# Mutating a minibinder against KIAA1549-like b

The target was KIAA1549-like b from Euteleosteomorpha.

Target sequence: MPVPGIHLQLKTVLRFVGPTDNIYSCSFVQILAKRLENAFDEAQDKVLETYNRLTVEIQSVTQESGSASVSVMYVVKNQDVILNGTVSSGLLNQLTAELVGYFLFYPPLIIAEHFPLKTTATRMMLL

Starting binder: MSEEDKKLFDKFLESFSKKSKKERIIILSRIIKIYNKPEDFKEDKRHKEFRKAFKKYLEELLKQ

Modelled complex:
Amino acid sequence: MPVPGIHLQLKTVLRFVGPTDNIYSCSFVQILAKRLENAFDEAQDKVLETYNRLTVEIQSVTQESGSASVSVMYVVKNQDVILNGTVSSGLLNQLTAELVGYFLFYPPLIIAEHFPLKTTATRMMLL
Amino acid sequence: MSEEDKKLFDKFLESFSKKSKKERIIILSRIIKIYNKPEDFKEDKRHKEFRKAFKKYLEELLKQ
Repeated sequence: MPVPGIHLQLKTVLRFVGPTDNIYSCSFVQILAKRLENAFDEAQDKVLETYNRLTVEIQSVTQESGSASVSVMYVVKNQDVILNGTVSSGLLNQLTAELVGYFLFYPPLIIAEHFPLKTTATRMMLL
Repeated sequence: MSEEDKKLFDKFLESFSKKSKKERIIILSRIIKIYNKPEDFKEDKRHKEFRKAFKKYLEELLKQ
């Protein structure tokens, strides 16, 4: 079961995650994935293009020691096809941070960050 | 609602208190429409509690 390439993944960072939320449990992960799916369903309503109902597969949940912020890495699928991170992040970023917070039940620090693959041509232009 | 859920809900209310009454009504109406999709939230206890609390807040706001 290969891990999806980083360019397919999104990072969402949640704030004010409490110590009793048990972020590593299957229950937390499953509920958070459903909350993200509902957020993407809302984001699709703002776009003229329609996918089927998007699904979310969480790859990891991480929290630095002593931090109330939680990082969530995940992919977004249209049926069985993983969307490119540029596309999926563009969808979720149509929502305000406040609205995303209402869907996830945590105010986000980062709504959705993507990690496009860098090319040699792009790197050469920056130098 | 648990103590942690109450603290979290209060963070959302802090953001609301900075908005006009008209803006709050618009946002709350949208939140309630979102939370009225119960098949997507059936096992989410926090959703049930927040839906109730936001609905109560909107009802009180409309009385003003």

All structures and binding effects described here were predicted by computation, and none was observed experimentally.

## 1. K7->A and H47->R

Binder K7, in helix 1, had no steady contact with the target, while H47, in helix 3, rested against target F105. With both mutated, the design ranked far better and became the parent sequence. A7 made no contact and R47 stayed on F105. Elsewhere, binder E39 gained a salt bridge to target R35 and binder F41 reached target I31 and K34, while binder F16 and F54 left target Y102. The interface seems to have resettled, but neither mutation can be credited alone.

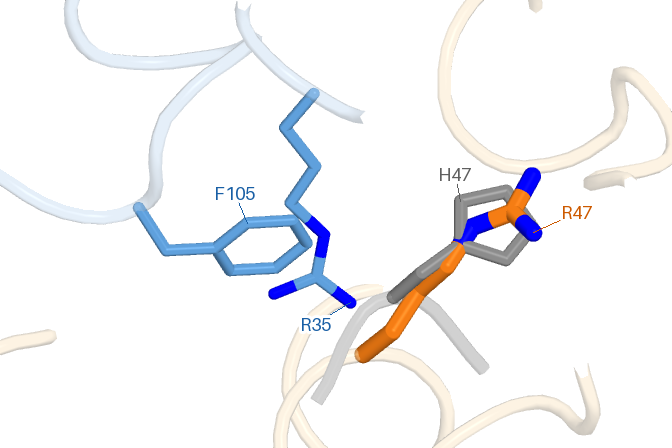
H47->R beside target R35 and F105, with the old side chain gray, the new one orange and target residues blue. In every panel, a dashed line is a polar contact in that particular model; a bond that most other predictions lack is treated as absent in the text.

## 2. R47->L

The new arginine lay against target F105. Substituting leucine gave a design that ranked far worse and could not be docked reliably. Greasiness alone was evidently insufficient; arginine's flat, polar end may suit the aromatic ring better.

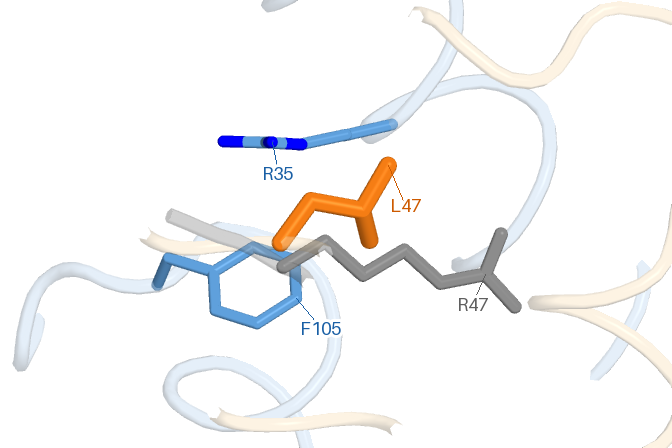
R47->L with target R35 and F105.

## 3. D44->W

Binder D44, in the loop before helix 3, formed a salt bridge with target R35. The tryptophan design ranked far worse. Its placement was uncertain, but losing the charge pair and crowding the loop are both plausible causes.

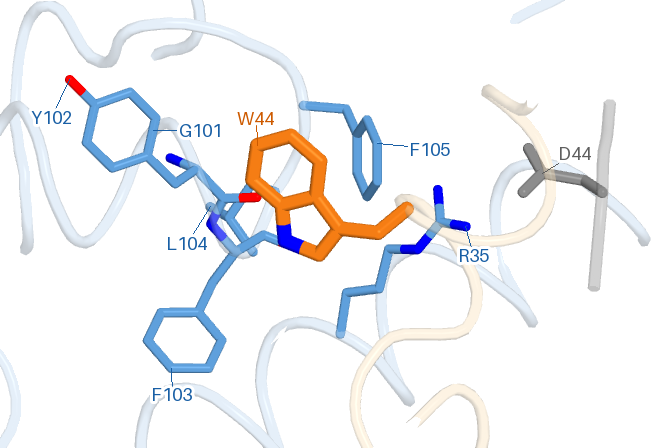
D44->W laid onto the parent's pose, with target R35 and G101 through F105.

## 4. E4->Q

Near the start of helix 1, E4 touched target P19 and hydrogen-bonded to T20, close to the similarly charged D21. Glutamine ranked better and was carried forward. It touched target G18 and hydrogen-bonded to D21 and to both the side chain and backbone of T20. The neutral amide probably turned a repulsive neighbour into a partner.

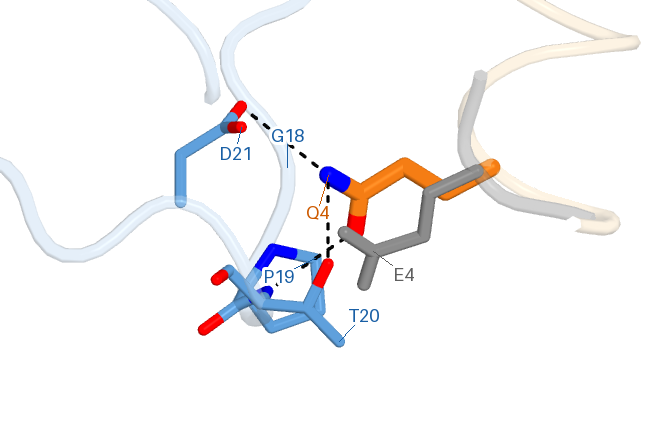
E4->Q with target G18, P19, T20 and D21.

## 5. F12->Q

Binder F12, in helix 1, nestled among target G101, Y102, F105, Y106 and P107. This mutation ranked far worse than the parent sequence. Glutamine hydrogen-bonded to the G101 backbone and still touched Y102 and P107, but lost F105 and Y106. A polar bond was apparently poor compensation for a ring in this aromatic pocket.

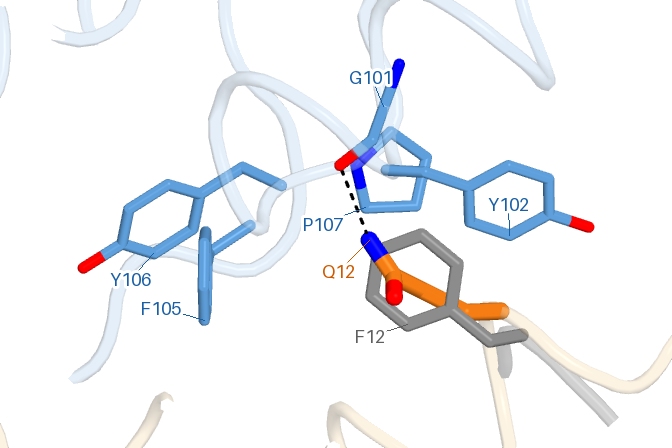
F12->Q among target G101, Y102, F105, Y106 and P107.

## 6. Q4->L and Y35->E

Binder Q4 hydrogen-bonded to target T20 and D21. Y35, in helix 2, lay against target Y102 and F105 and bonded to the Y102 backbone. Together the mutations ranked far worse, leaving no dependable model of the complex. Leucine cannot make the amide's bonds, and glutamate brings charge to an aromatic surface, so either could have been responsible.

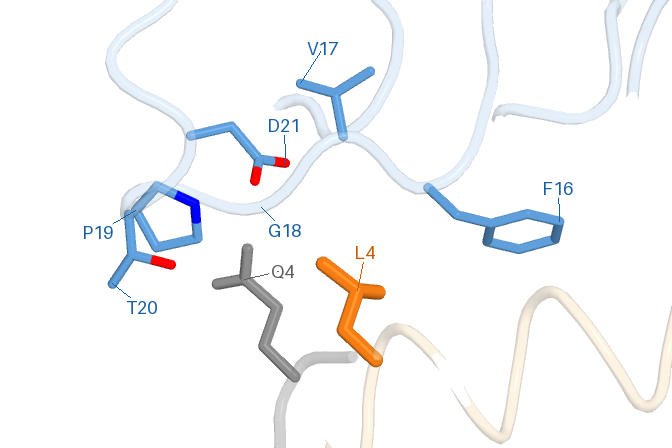
Q4->L with target residues F16 through D21.

## 7. K37->E

In the parent sequence, binder loop residue K37 had no persistent target partner. Reversing its charge ranked far worse. E37 found no partner either, and binder E39 lost its salt bridge to target R35. Extra negative charge may have disturbed an already acidic loop, though the contacts explain little.

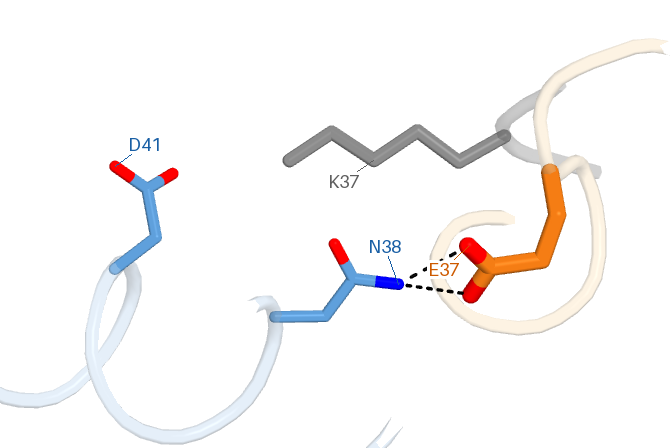
K37->E near target N38 and D41.

## 8. L8->V and R30->K

Binder L8, in helix 1, contacted target Y106, while R30, in helix 2, paired with target E42 and touched L99, near the positive K46. The double mutant ranked far worse. V8 traded Y106 for target F16 and P107, and K30 kept E42 but lost L99. Binder Q4 also lost its bonds to target D21 and the T20 backbone. Shortened reach at either mutated position could account for the result.

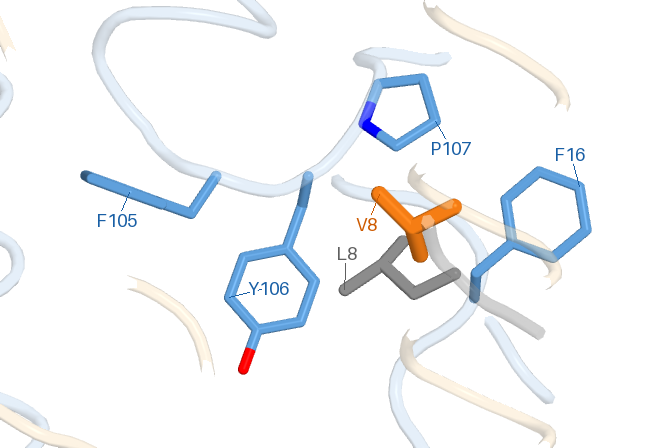
L8->V with target F16, F105, Y106 and P107.

## 9. R46->M

From helix 3, binder R46 formed a salt bridge with target D21, leaned on F105 and hydrogen-bonded to Y106. With methionine, the design ranked far worse and had no trustworthy binding mode. Methionine offers a long, flexible chain without charge or hydrogen-bond donors, suggesting that arginine's head group mattered.

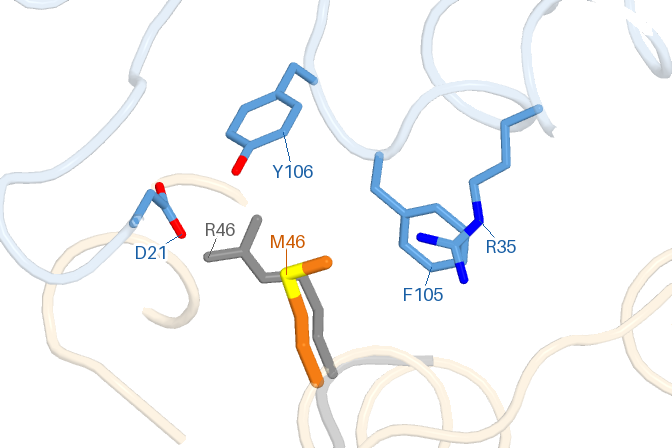
R46->M laid onto the parent's pose, with target D21, R35, F105 and Y106.

## 10. K19->S

Binder K19, in the loop after helix 1, paired with target E98. Serine ranked far worse. It made no steady contact, and binder Q4 slipped off target T20. Being short and neutral, serine presumably could not replace the salt bridge.

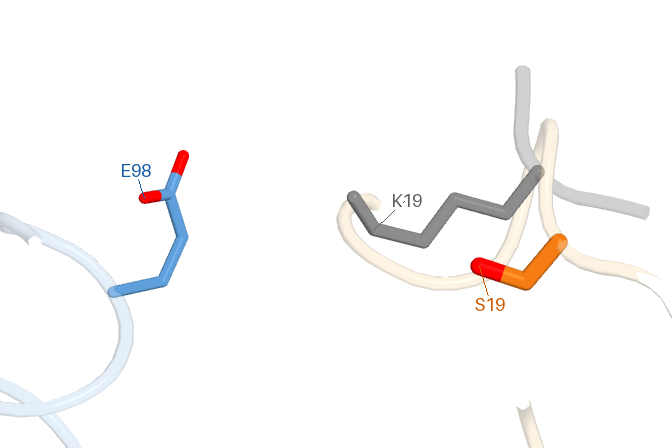
K19->S with target E98.

## 11. L8->I

Binder L8, which touched target Y106, was now mutated alone. The design ranked better and took over as the parent sequence. Isoleucine kept Y106 while adding target F16 and P107, and binder A7 also met F16. Binder Q4 exchanged its hydrogen bonds to target T20 for one to the F16 backbone. Like valine, isoleucine branches close to the backbone, but its extra carbon probably let it span the whole patch.

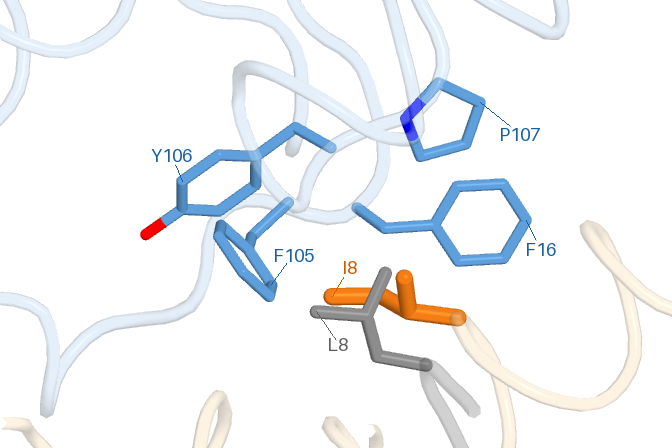
L8->I with target F16, F105, Y106 and P107.

## 12. A7->G

The methyl group of binder A7 now sat against target F16. Without it, the design ranked worse. Glycine made no steady contact, and binder I8 lost target P107. Both the missing contact and glycine's tendency to loosen helices may have contributed.

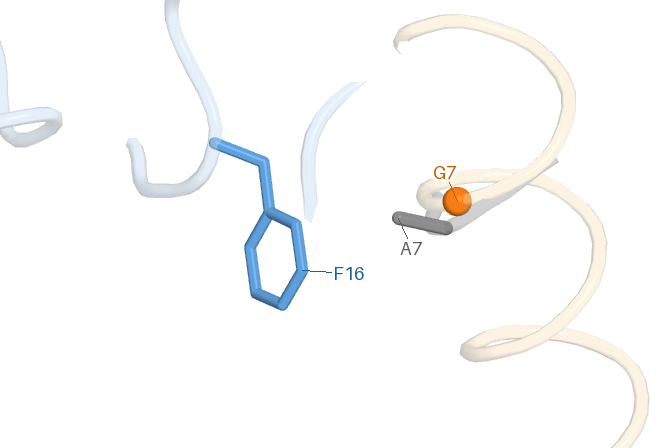
A7->G with target F16.

## 13. R46->D

Binder R46 still paired with target D21, and it both touched and hydrogen-bonded to F105 and Y106. Aspartate ranked far worse, and the binder's position became uncertain. A short, acidic side chain would be expected to forfeit those bonds and repel D21.

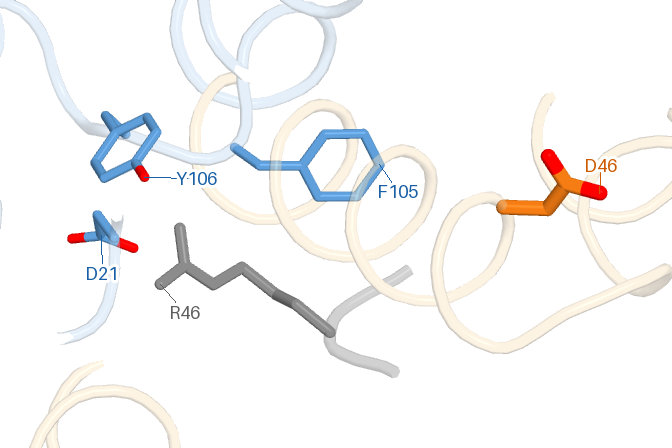
R46->D laid onto the parent's pose, with target D21, F105 and Y106.

## 14. Y35->S

Binder Y35 covered target Y102 and F105, hydrogen-bonding to the Y102 backbone. The serine design ranked worse. S35 only grazed Y102, and the binder shifted: helix 1 gained contacts with target R15 and E98, while binder F12 lost target F105 and I8 lost P107. Serine retains a hydroxyl, but probably lacked the ring needed to position it and fill the space.

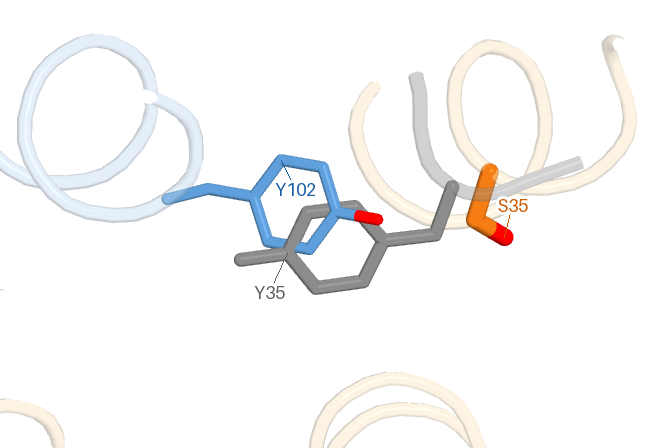
Y35->S near target Y102, with the parent binder laid onto the new pose.

## 15. R46->K

This mutation kept the positive charge of binder R46, which linked target D21 to F105 and Y106. It ranked far worse. Lysine preserved the contacts and hydrogen bonds with both aromatic residues, but the D21 salt bridge disappeared. Taken with methionine and aspartate, this suggests that arginine's longer reach and broad head were needed to engage both sides at once.

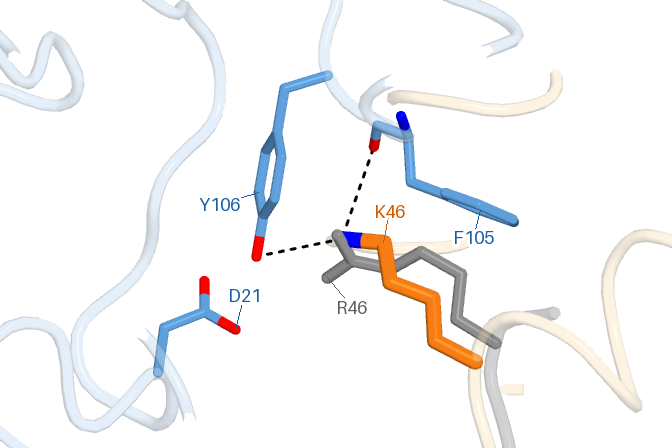
R46->K with target D21, F105 and Y106.

## 16. F12->V

Binder F12 still occupied the pocket lined by target G101, Y102, F105, Y106 and P107. Valine ranked far worse and yielded no convincing arrangement of the complex. Since this small hydrophobic residue fared poorly, as polar glutamine had, the pocket likely calls for something large and ring-shaped.

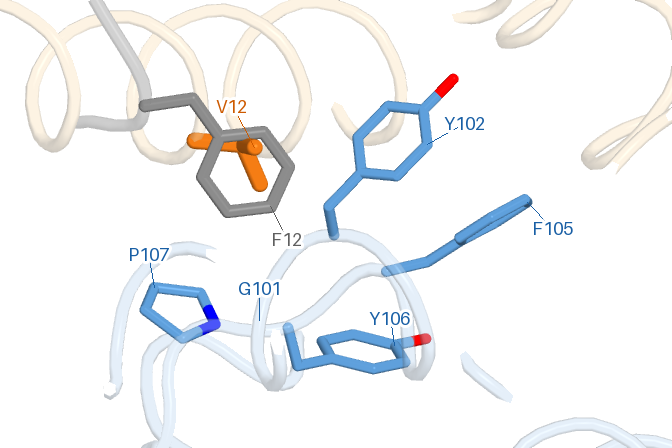
F12->V among target G101, Y102, F105, Y106 and P107.

## What the target wants

The best design came from step 11 and carried E4->Q, K7->A, L8->I and H47->R. It ranked far better than the starting binder, with a confidently predicted interface.

Final binder: MSEQDKAIFDKFLESFSKKSKKERIIILSRIIKIYNKPEDFKEDKRRKEFRKAFKKYLEELLKQ

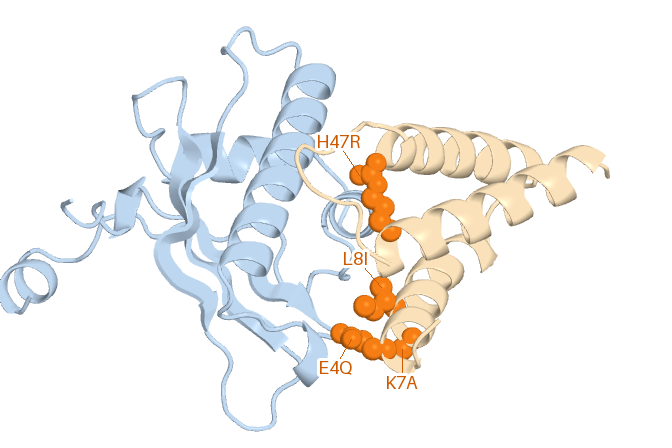
The final complex, with the target pale blue, the binder pale orange and side chains that differ from the start as orange spheres.

The predictions favor a binder built around the target's aromatic stretch of Y102, F105 and Y106. Binder positions 12 and 35 did best with aromatic rings, phenylalanine in the pocket and tyrosine bonding to the Y102 backbone. Isoleucine at 8 and alanine at 7 extended that nonpolar surface to target F16.

Around this core, the predictions favor arginine at binder position 46, joining target D21 to F105 and Y106, and a neutral amide at 4, also facing D21. Arginine suited 47, against target F105, and aspartate suited 44, opposite target R35. Lysines at binder positions 19 and 37 were worth keeping, although the K19 salt bridge was absent from the final model.

The computed outcomes argue against shrinking the aromatic anchors, putting glycine at 7, adding acid at 37 or near target D21, and replacing the tested charged residues with hydrophobic ones. At 46, even lysine was no substitute for arginine.